# A nanobody interface with a Chloroflexota STAS/SEC14 protein

The target, a STAS/SEC14 domain-containing protein from Chloroflexota (possibly a single domain of it): MEWKIEYLADEKLLYIKTKGVLTKEEANSMLRDVVQAMGKYACQKQLVDHRDTVFELTILEYYERPDINKEIGMPYTWKIAMVFKELTENTRFMETVFRNRGYNFRQFDDIDEARAWVLGE

The starting nanobody (VHH): EVQLVESGGGLVQPGGSLTLSCAASGSLFNVIQYVWYRQAPGKKRELVAGISKGDGTFYMDSVKGRFTISRDNAKNSVYLQMNSLRAEDTAVYYCAAQERGRTTLAYWGQGTLVTVSS

Predicted complex (target, then binder):
């Protein structure tokens, strides 16, 4: 599992590209890096590109994710677009869980739609 | 390849109980979790409960306290004990499985019908 974090200064947007197999522990490690980058650039918007990543999470781990993210340092002020190769029952469940906790979070299977949404109001 | 066959559905009165079984066969070594879904007439399929290889369980709020998921590794079976059944629990119940290295619930059974009616 690997990730690259790039700050797109013209758009005030953090772009995260991932590749490999994402487990609970890899998700925790990646978020620590994202929290640090969001703080460094005083950024509030992120585009997370998971199109080359397999999510190896259980239903319980999806359900727990927003609480773990809050503890690691994810604030409610972030606007998050997450892009998958394919939307599934699992990715829809994760979106529901985040939104029910009050996060500004949406999933997409089209990166251009995701970029338009996250940059809009 | 994994095959899943649900059984145990039927007609039951409100307040009654049923046990659903999901018999798994095939190449099961890489299965990391089993999940029960249900679909009521005219509604979207919804998550009910899940159980992982590490025995972690999850329940949607609508069934928590009434339903219990369990597994028997010797029989390659997953069970859903349903107590205090209500009319809104009427649905086709599906068992699904996720393999290691996949994001999706790649394997689904054909379903078993549960009808809660007086």
């Amino acid at each position: 599992m690997e990730w690259k974090i790039e700050y797109l200064a013209d758009e005030k947007l953090l772009y995260i590209k991932t590749k490999g197999v994402l487990t609970k522990e890899e998700a925790n490690s990646m978020l620590r890096d994202v929290v640090q980058a969001m703080g460094k650039y005083a950024c509030q918007k992120q585009l997370v590109d998971h199109r080359d990543t397999v999510f190896e999470l259980t239903i319980l781990e999806y359900y727990e994710r927003p609480d773990i993210n809050k503890e690691i340092g994810m604030p409610y002020t972030w606007k998050i677009a997450m892009v998958f190769k394919e939307l599934t029952e699992n990715t829809r469940f994760m979106e529901t869980v985040f939104r029910n906790r009050g996060y500004n979070f949406r999933q997409f299977d089209d990166i251009d739609e995701a970029r338009a949404w996250v940059l809009g109001e | 390849e994994v095959q899943l066959v649900e059984s145990g559905g039927g007609l039951v009165q409100p307040g009654g109980s049923l046990t659903l079984s999901c018999a798994a066969s095939g190449s099961l070594f890489n299965v990391i979790q089993y999940v029960w879904y249900r679909q009521a007439p005219g509604k979207k399929r919804e998550l009910v409960a899940g159980i992982s290889k590490g025995d972690g369980t999850f329940y949607m709020d609508s069934v928590k306290g009434r339903f219990t998921i369990s597994r028997d590794n010797a029989k390659n079976s997953v069970y859903l004990q349903m107590n205090s059944l209500r009319a809104e629990d009427t649905a086709v119940y599906y068992c699904a499985a996720q393999e290691r290295g996949r994001t999706t619930l790649a394997y689904w059974g054909q379903g078993t019908l549960v009808t809660v009616s007086s």

The target site has a loop running from T53 to T58, a hydrophobic helical patch around I59, L60, Y63 and F93, and a polar stretch of T88, E89 and N90. The binder's CDR3 lies along the loop and polar stretch, CDR1 meets the loop's end, and CDR2 shares the patch with framework residues.

Numbering is sequential along each chain, with no antibody scheme, and all mutations are in the binder. Each variant is built on and compared with the reference, the best design so far. Structures and binding effects here are computed, not measured.

## CDR2 and the hydrophobic patch

Which binds more strongly, G56H or the reference? The reference, by a wide predicted margin. Binder G56 in CDR2 only grazes target L60, and with histidine there the complex cannot be modelled confidently. The rigid ring may fit poorly at this spot.

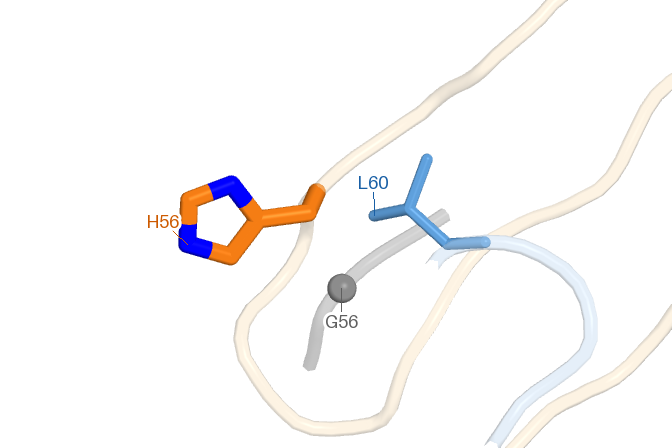
G56H beside target L60, with the old residue in gray, the new in orange and the target in blue. The close-ups each come from a single predicted structure, whose polar contacts are dashed; the text goes by what most predictions agree on, which may be fewer bonds.

What would you expect F58L to do to binding? Probably strengthen it greatly, and this variant becomes the reference. Leucine sits against the same target residues as phenylalanine: I59, L60, Y63 and F93. Elsewhere, binder I32 gains contact with target E56 and binder M60 with target F93, while binder Q33 loses a hydrogen bond to the target's L57 backbone. The smaller hydrophobic side chain may let the surfaces settle together better.

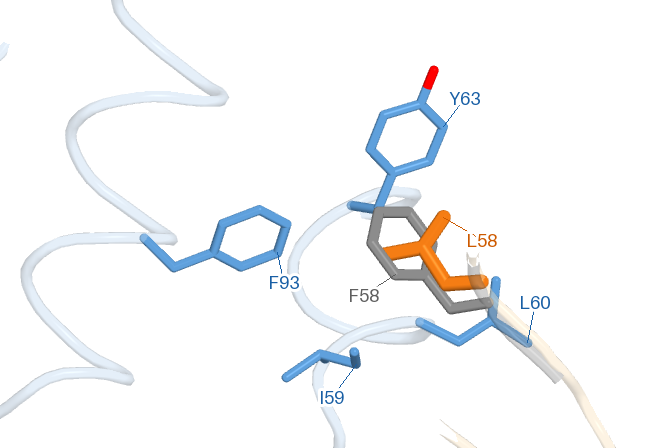
F58L among target I59, L60, Y63 and F93.

## CDR1 and CDR3 along the target loop

Is there any binding benefit from Q33R? None; it is predicted to be a major liability. In CDR1, Q33 rests against target T58 and hydrogen-bonds to the backbone of target I59. The variant has no reliable placement, perhaps because the longer, charged arginine cannot reproduce that geometry.

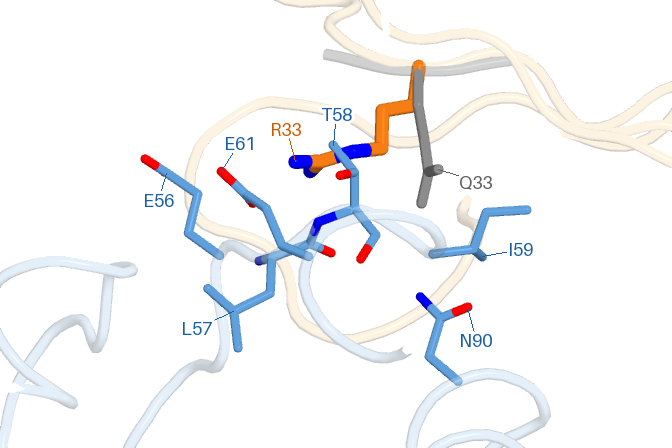
Q33R, overlaid on the reference pose, near target L57, T58 and I59.

Would Q33E+V35A+T103S hurt binding? Yes, it is predicted to hurt badly. In the reference, binder Q33 bonds to the backbone of target I59, binder V35 touches that same residue, and binder T103 bonds to target F55 and N90. No dependable complex emerges, and the loss cannot be assigned to one mutation.

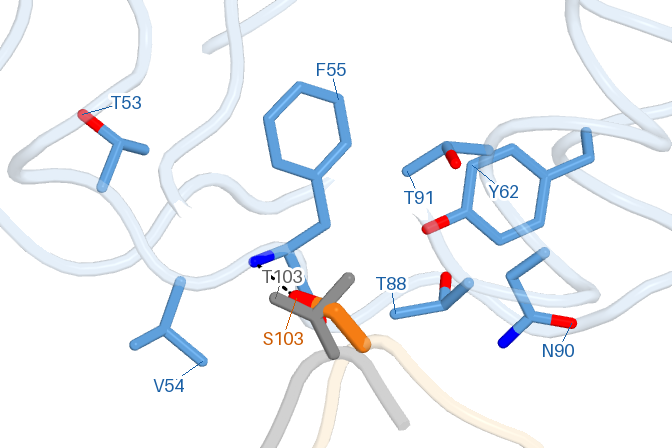
T103S near target F55, T88 and N90.

How does G101N rank against the reference? The reference is predicted to bind far more strongly. G101 in CDR3 hydrogen-bonds to target E56 through its backbone. Asparagine might shift the local loop shape, but the variant's pose is too uncertain to show a cause.

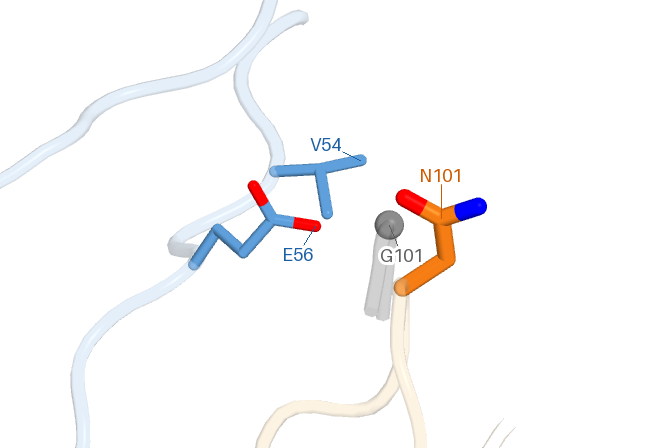
G101N near target V54 and E56.

## CDR2 and CDR3 across the site

What should K53S+G56D do to binding, if anything? Probably strengthen it, and both mutations carry forward. Binder position 53 has no lasting target contact before or after, whereas D56 lies against target L60, which glycine only brushed. The added contact is a plausible cause, though the pair also makes CDR2 more negative and neither mutation is tested alone.

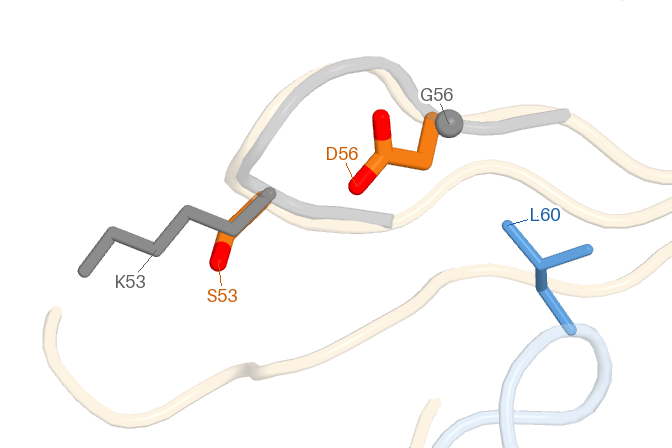
K53S+G56D with target L60.

Does L58M+R100N+G101L bring any benefit? No, the prediction is a severe loss. In the reference, binder L58 covers the hydrophobic patch, while R100 forms a salt bridge and G101 a backbone hydrogen bond with target E56. The variant has no trustworthy pose. Losing the charge pair may contribute, as may exchanging branched leucine for flexible methionine.

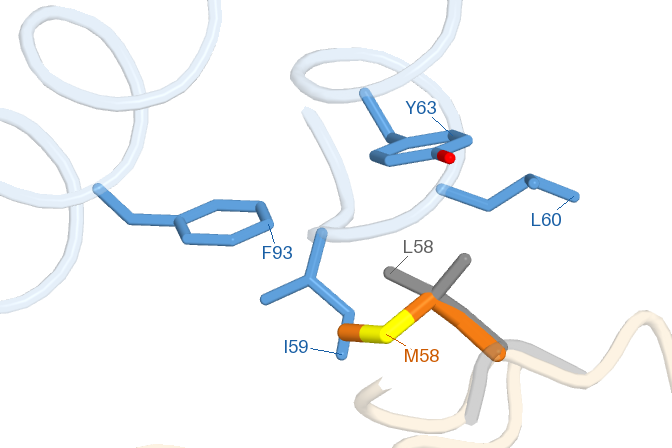
L58M, overlaid on the reference pose, among target I59, L60, Y63 and F93.

Would R102Y+T103S+T104S weaken binding? No, it is expected to help, and all three join the reference. Like the arginine before it, binder Y102 only skims target V54 and F55. Binder S103 still touches target F55 and keeps the hydrogen bonds to that residue's backbone and to target N90, while binder S104 still meets target T88. Serine preserves threonine's hydroxyl, but these unchanged contacts do not explain the gain.

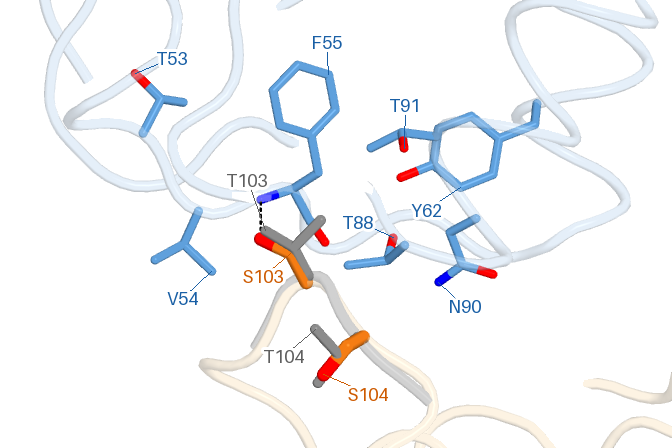
T103S+T104S near target F55, T88 and N90.

## Around target E56 to L60

Which binds more strongly, I32Y+D56N or the reference? The reference is computed to be far stronger. Its I32 lies against target E56 and its D56 against target L60, while the variant cannot be placed with confidence. Tyrosine's bulk or the loss of aspartate's charge could be responsible.

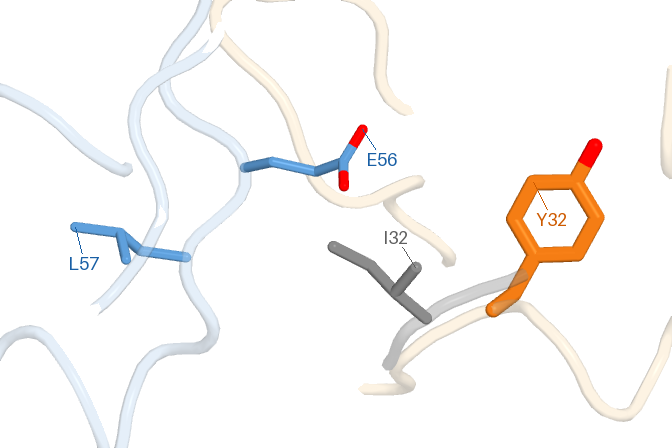
I32Y, overlaid on the reference pose, near target E56 and L57.

What would you expect from V35A? Probably weaker binding. Binder V35 nestles against target I59, which alanine scarcely reaches. Binder Q33 gains contact with target I59 and binder S52 with target T58, but these apparently do not replace valine's hydrophobic cover.

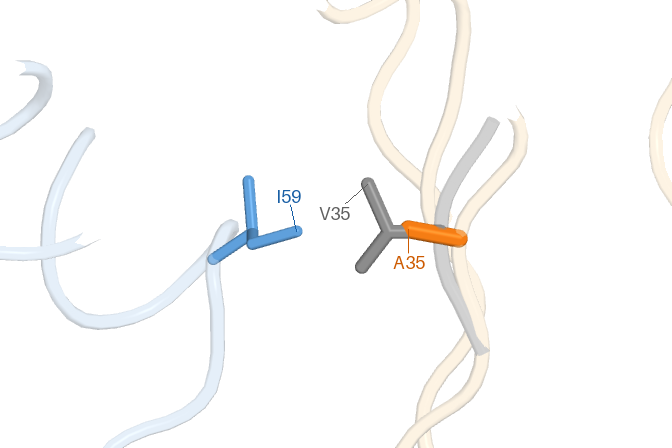
V35A beside target I59.

Is anything gained from S52T+G101L? No, the pair is a predicted liability. Binder T52 meets target T58 more fully than serine did, and binder L101 reaches target V21 while keeping its backbone bond to target E56. The contacts do not explain the loss, and they show that touching more of the target need not improve a design.

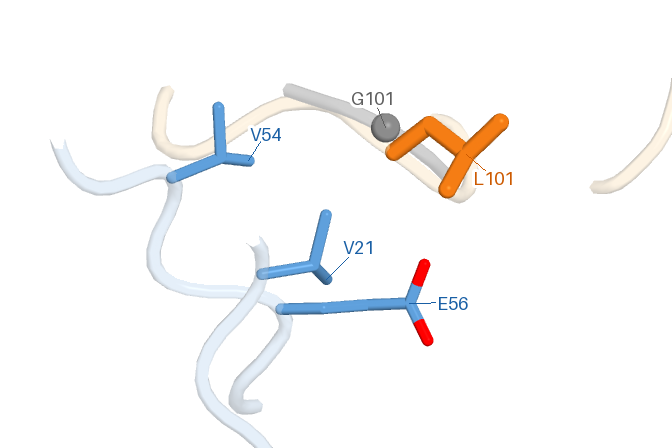
G101L with target V21, V54 and E56.

## The target loop and its neighbours

Would Q33R+R100K+S103N hurt binding? Yes, the predicted damage is large. Three polar links are at stake: binder Q33 and S103 bond to the target backbone at I59 and F55 respectively, and binder R100 pairs with target E56. No convincing bound arrangement results. Q33R is very harmful alone in an earlier reference, so it may be sufficient here.

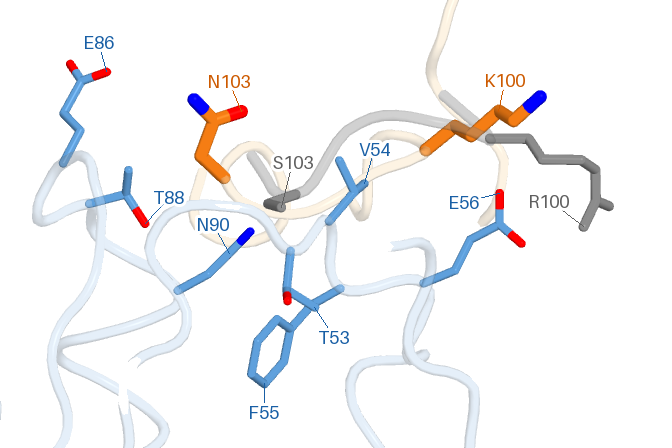
R100K+S103N near target F55, E56 and N90.

Where does Q33E+Q98F+L105F rank against the reference? Far below it in predicted binding, with no well-defined pose. Binder Q98 hydrogen-bonds to the target's F55 backbone and to target N90, which a phenylalanine side chain cannot do. Glutamate at binder position 33 likewise lacks glutamine's hydrogen-bond donor. Either loss could matter, whereas binder L105 only grazes target E89 and N90.

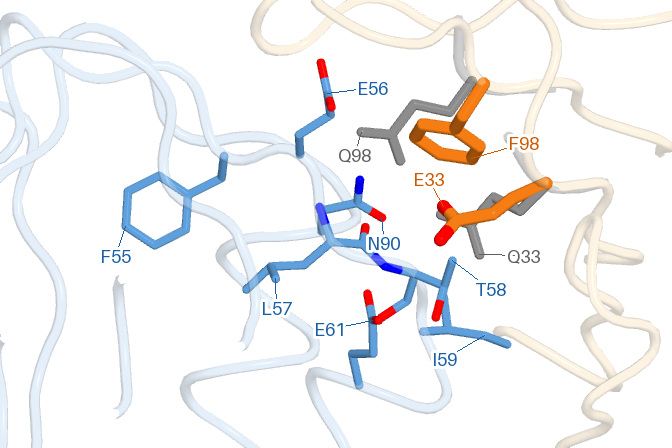
Q33E+Q98F, overlaid on the reference pose, near target F55, T58, I59 and N90.

What is D56L+R100K+S103G likely to do? Weaken binding, according to the prediction. Binder L56 still touches target L60, but K100 loses the salt bridge to target E56, and G103 gives up target F55 while keeping its backbone bond to target N90.

Nearby, binder I32 loses contact with target E56, binder S52 meets target T58, and binder Q98 moves its hydrogen bond from the target's F55 backbone to that of L57. A looser hold on target F55 and E56 plausibly explains the decline.

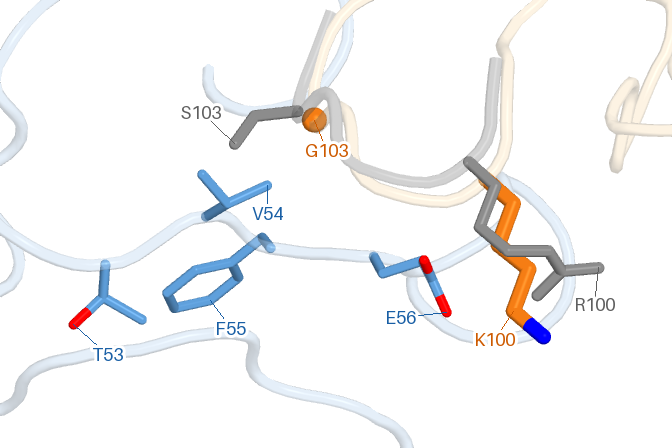
R100K+S103G near target V54, F55 and E56.

Is there any benefit from L28I+L105F? Neither benefit nor harm is predicted, so the reference stays. Binder position 28 makes no sustained target contact with either side chain. Binder F105 rests against target N90, which leucine only brushed, to no evident advantage.

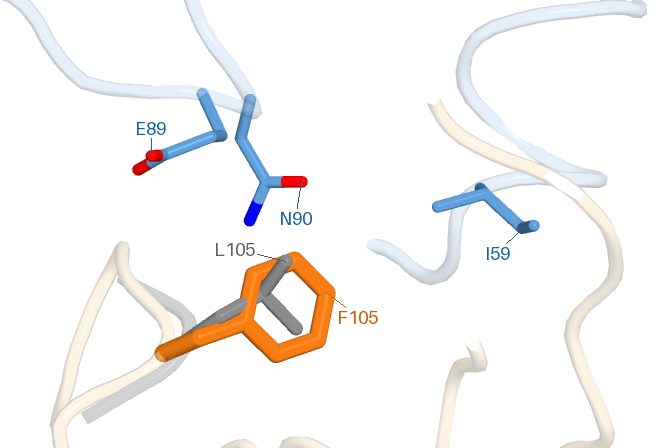
L105F with target I59, E89 and N90.

Would Q33E+L58V loosen the binder's hold? Yes, it is predicted to do so severely, leaving the pose unresolved. Glutamate may break binder Q33's bond to the target's I59 backbone, and valine may be too short to span the patch that binder L58 covers. Every variant containing Q33E fares very poorly, but none isolates it.

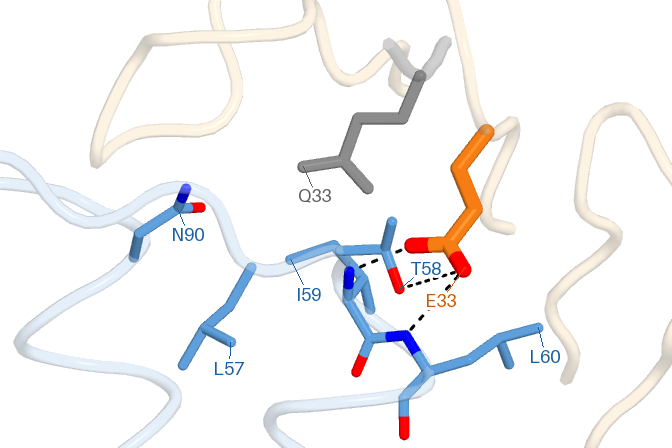
Q33E near target L57, T58 and I59.

## The whole interface

The best design carries K53S+G56D+F58L+R102Y+T103S+T104S. It has a confidently modelled interface and is predicted to bind far better than the start.

Its sequence: EVQLVESGGGLVQPGGSLTLSCAASGSLFNVIQYVWYRQAPGKKRELVAGISSGDDTLYMDSVKGRFTISRDNAKNSVYLQMNSLRAEDTAVYYCAAQERGYSSLAYWGQGTLVTVSS

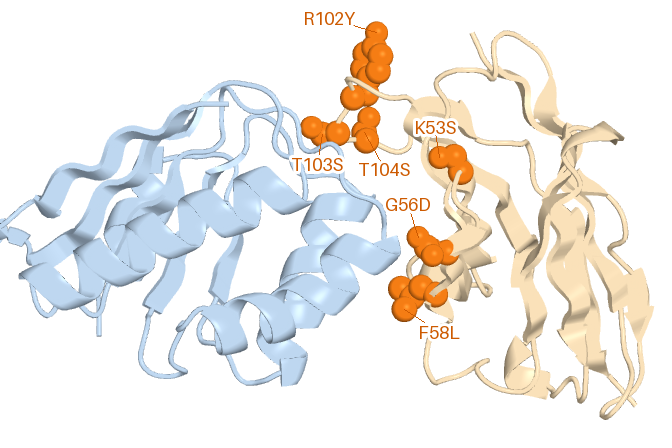
The final complex, with the target in pale blue, the binder in pale orange and side chains that differ from the start as orange spheres.

On the hydrophobic patch, the predictions favor medium-sized aliphatic side chains. Single mutations support leucine over phenylalanine at binder position 58 and valine over alanine at 35. Framework L47 and M60 add cover, and binder D56, favored together with S53, touches target L60.

Along the target's F55 to I59 stretch, they favor polar partners: binder Q33 and Q98 as backbone-binding amides, a small hydroxyl side chain at 103, and R100 and G101 facing target E56. Support for positions 98, 100 and 103 comes from contacts and combined mutations only. Binder Y37, R45 and W108 meet target E89, with R45 forming a salt bridge, but these positions are untested.

The predictions argue against arginine at binder position 33, alanine at 35, histidine at 56 and asparagine at 101. They also disfavor combinations that remove the hydrogen bonds to the target backbone or the salt bridge to target E56.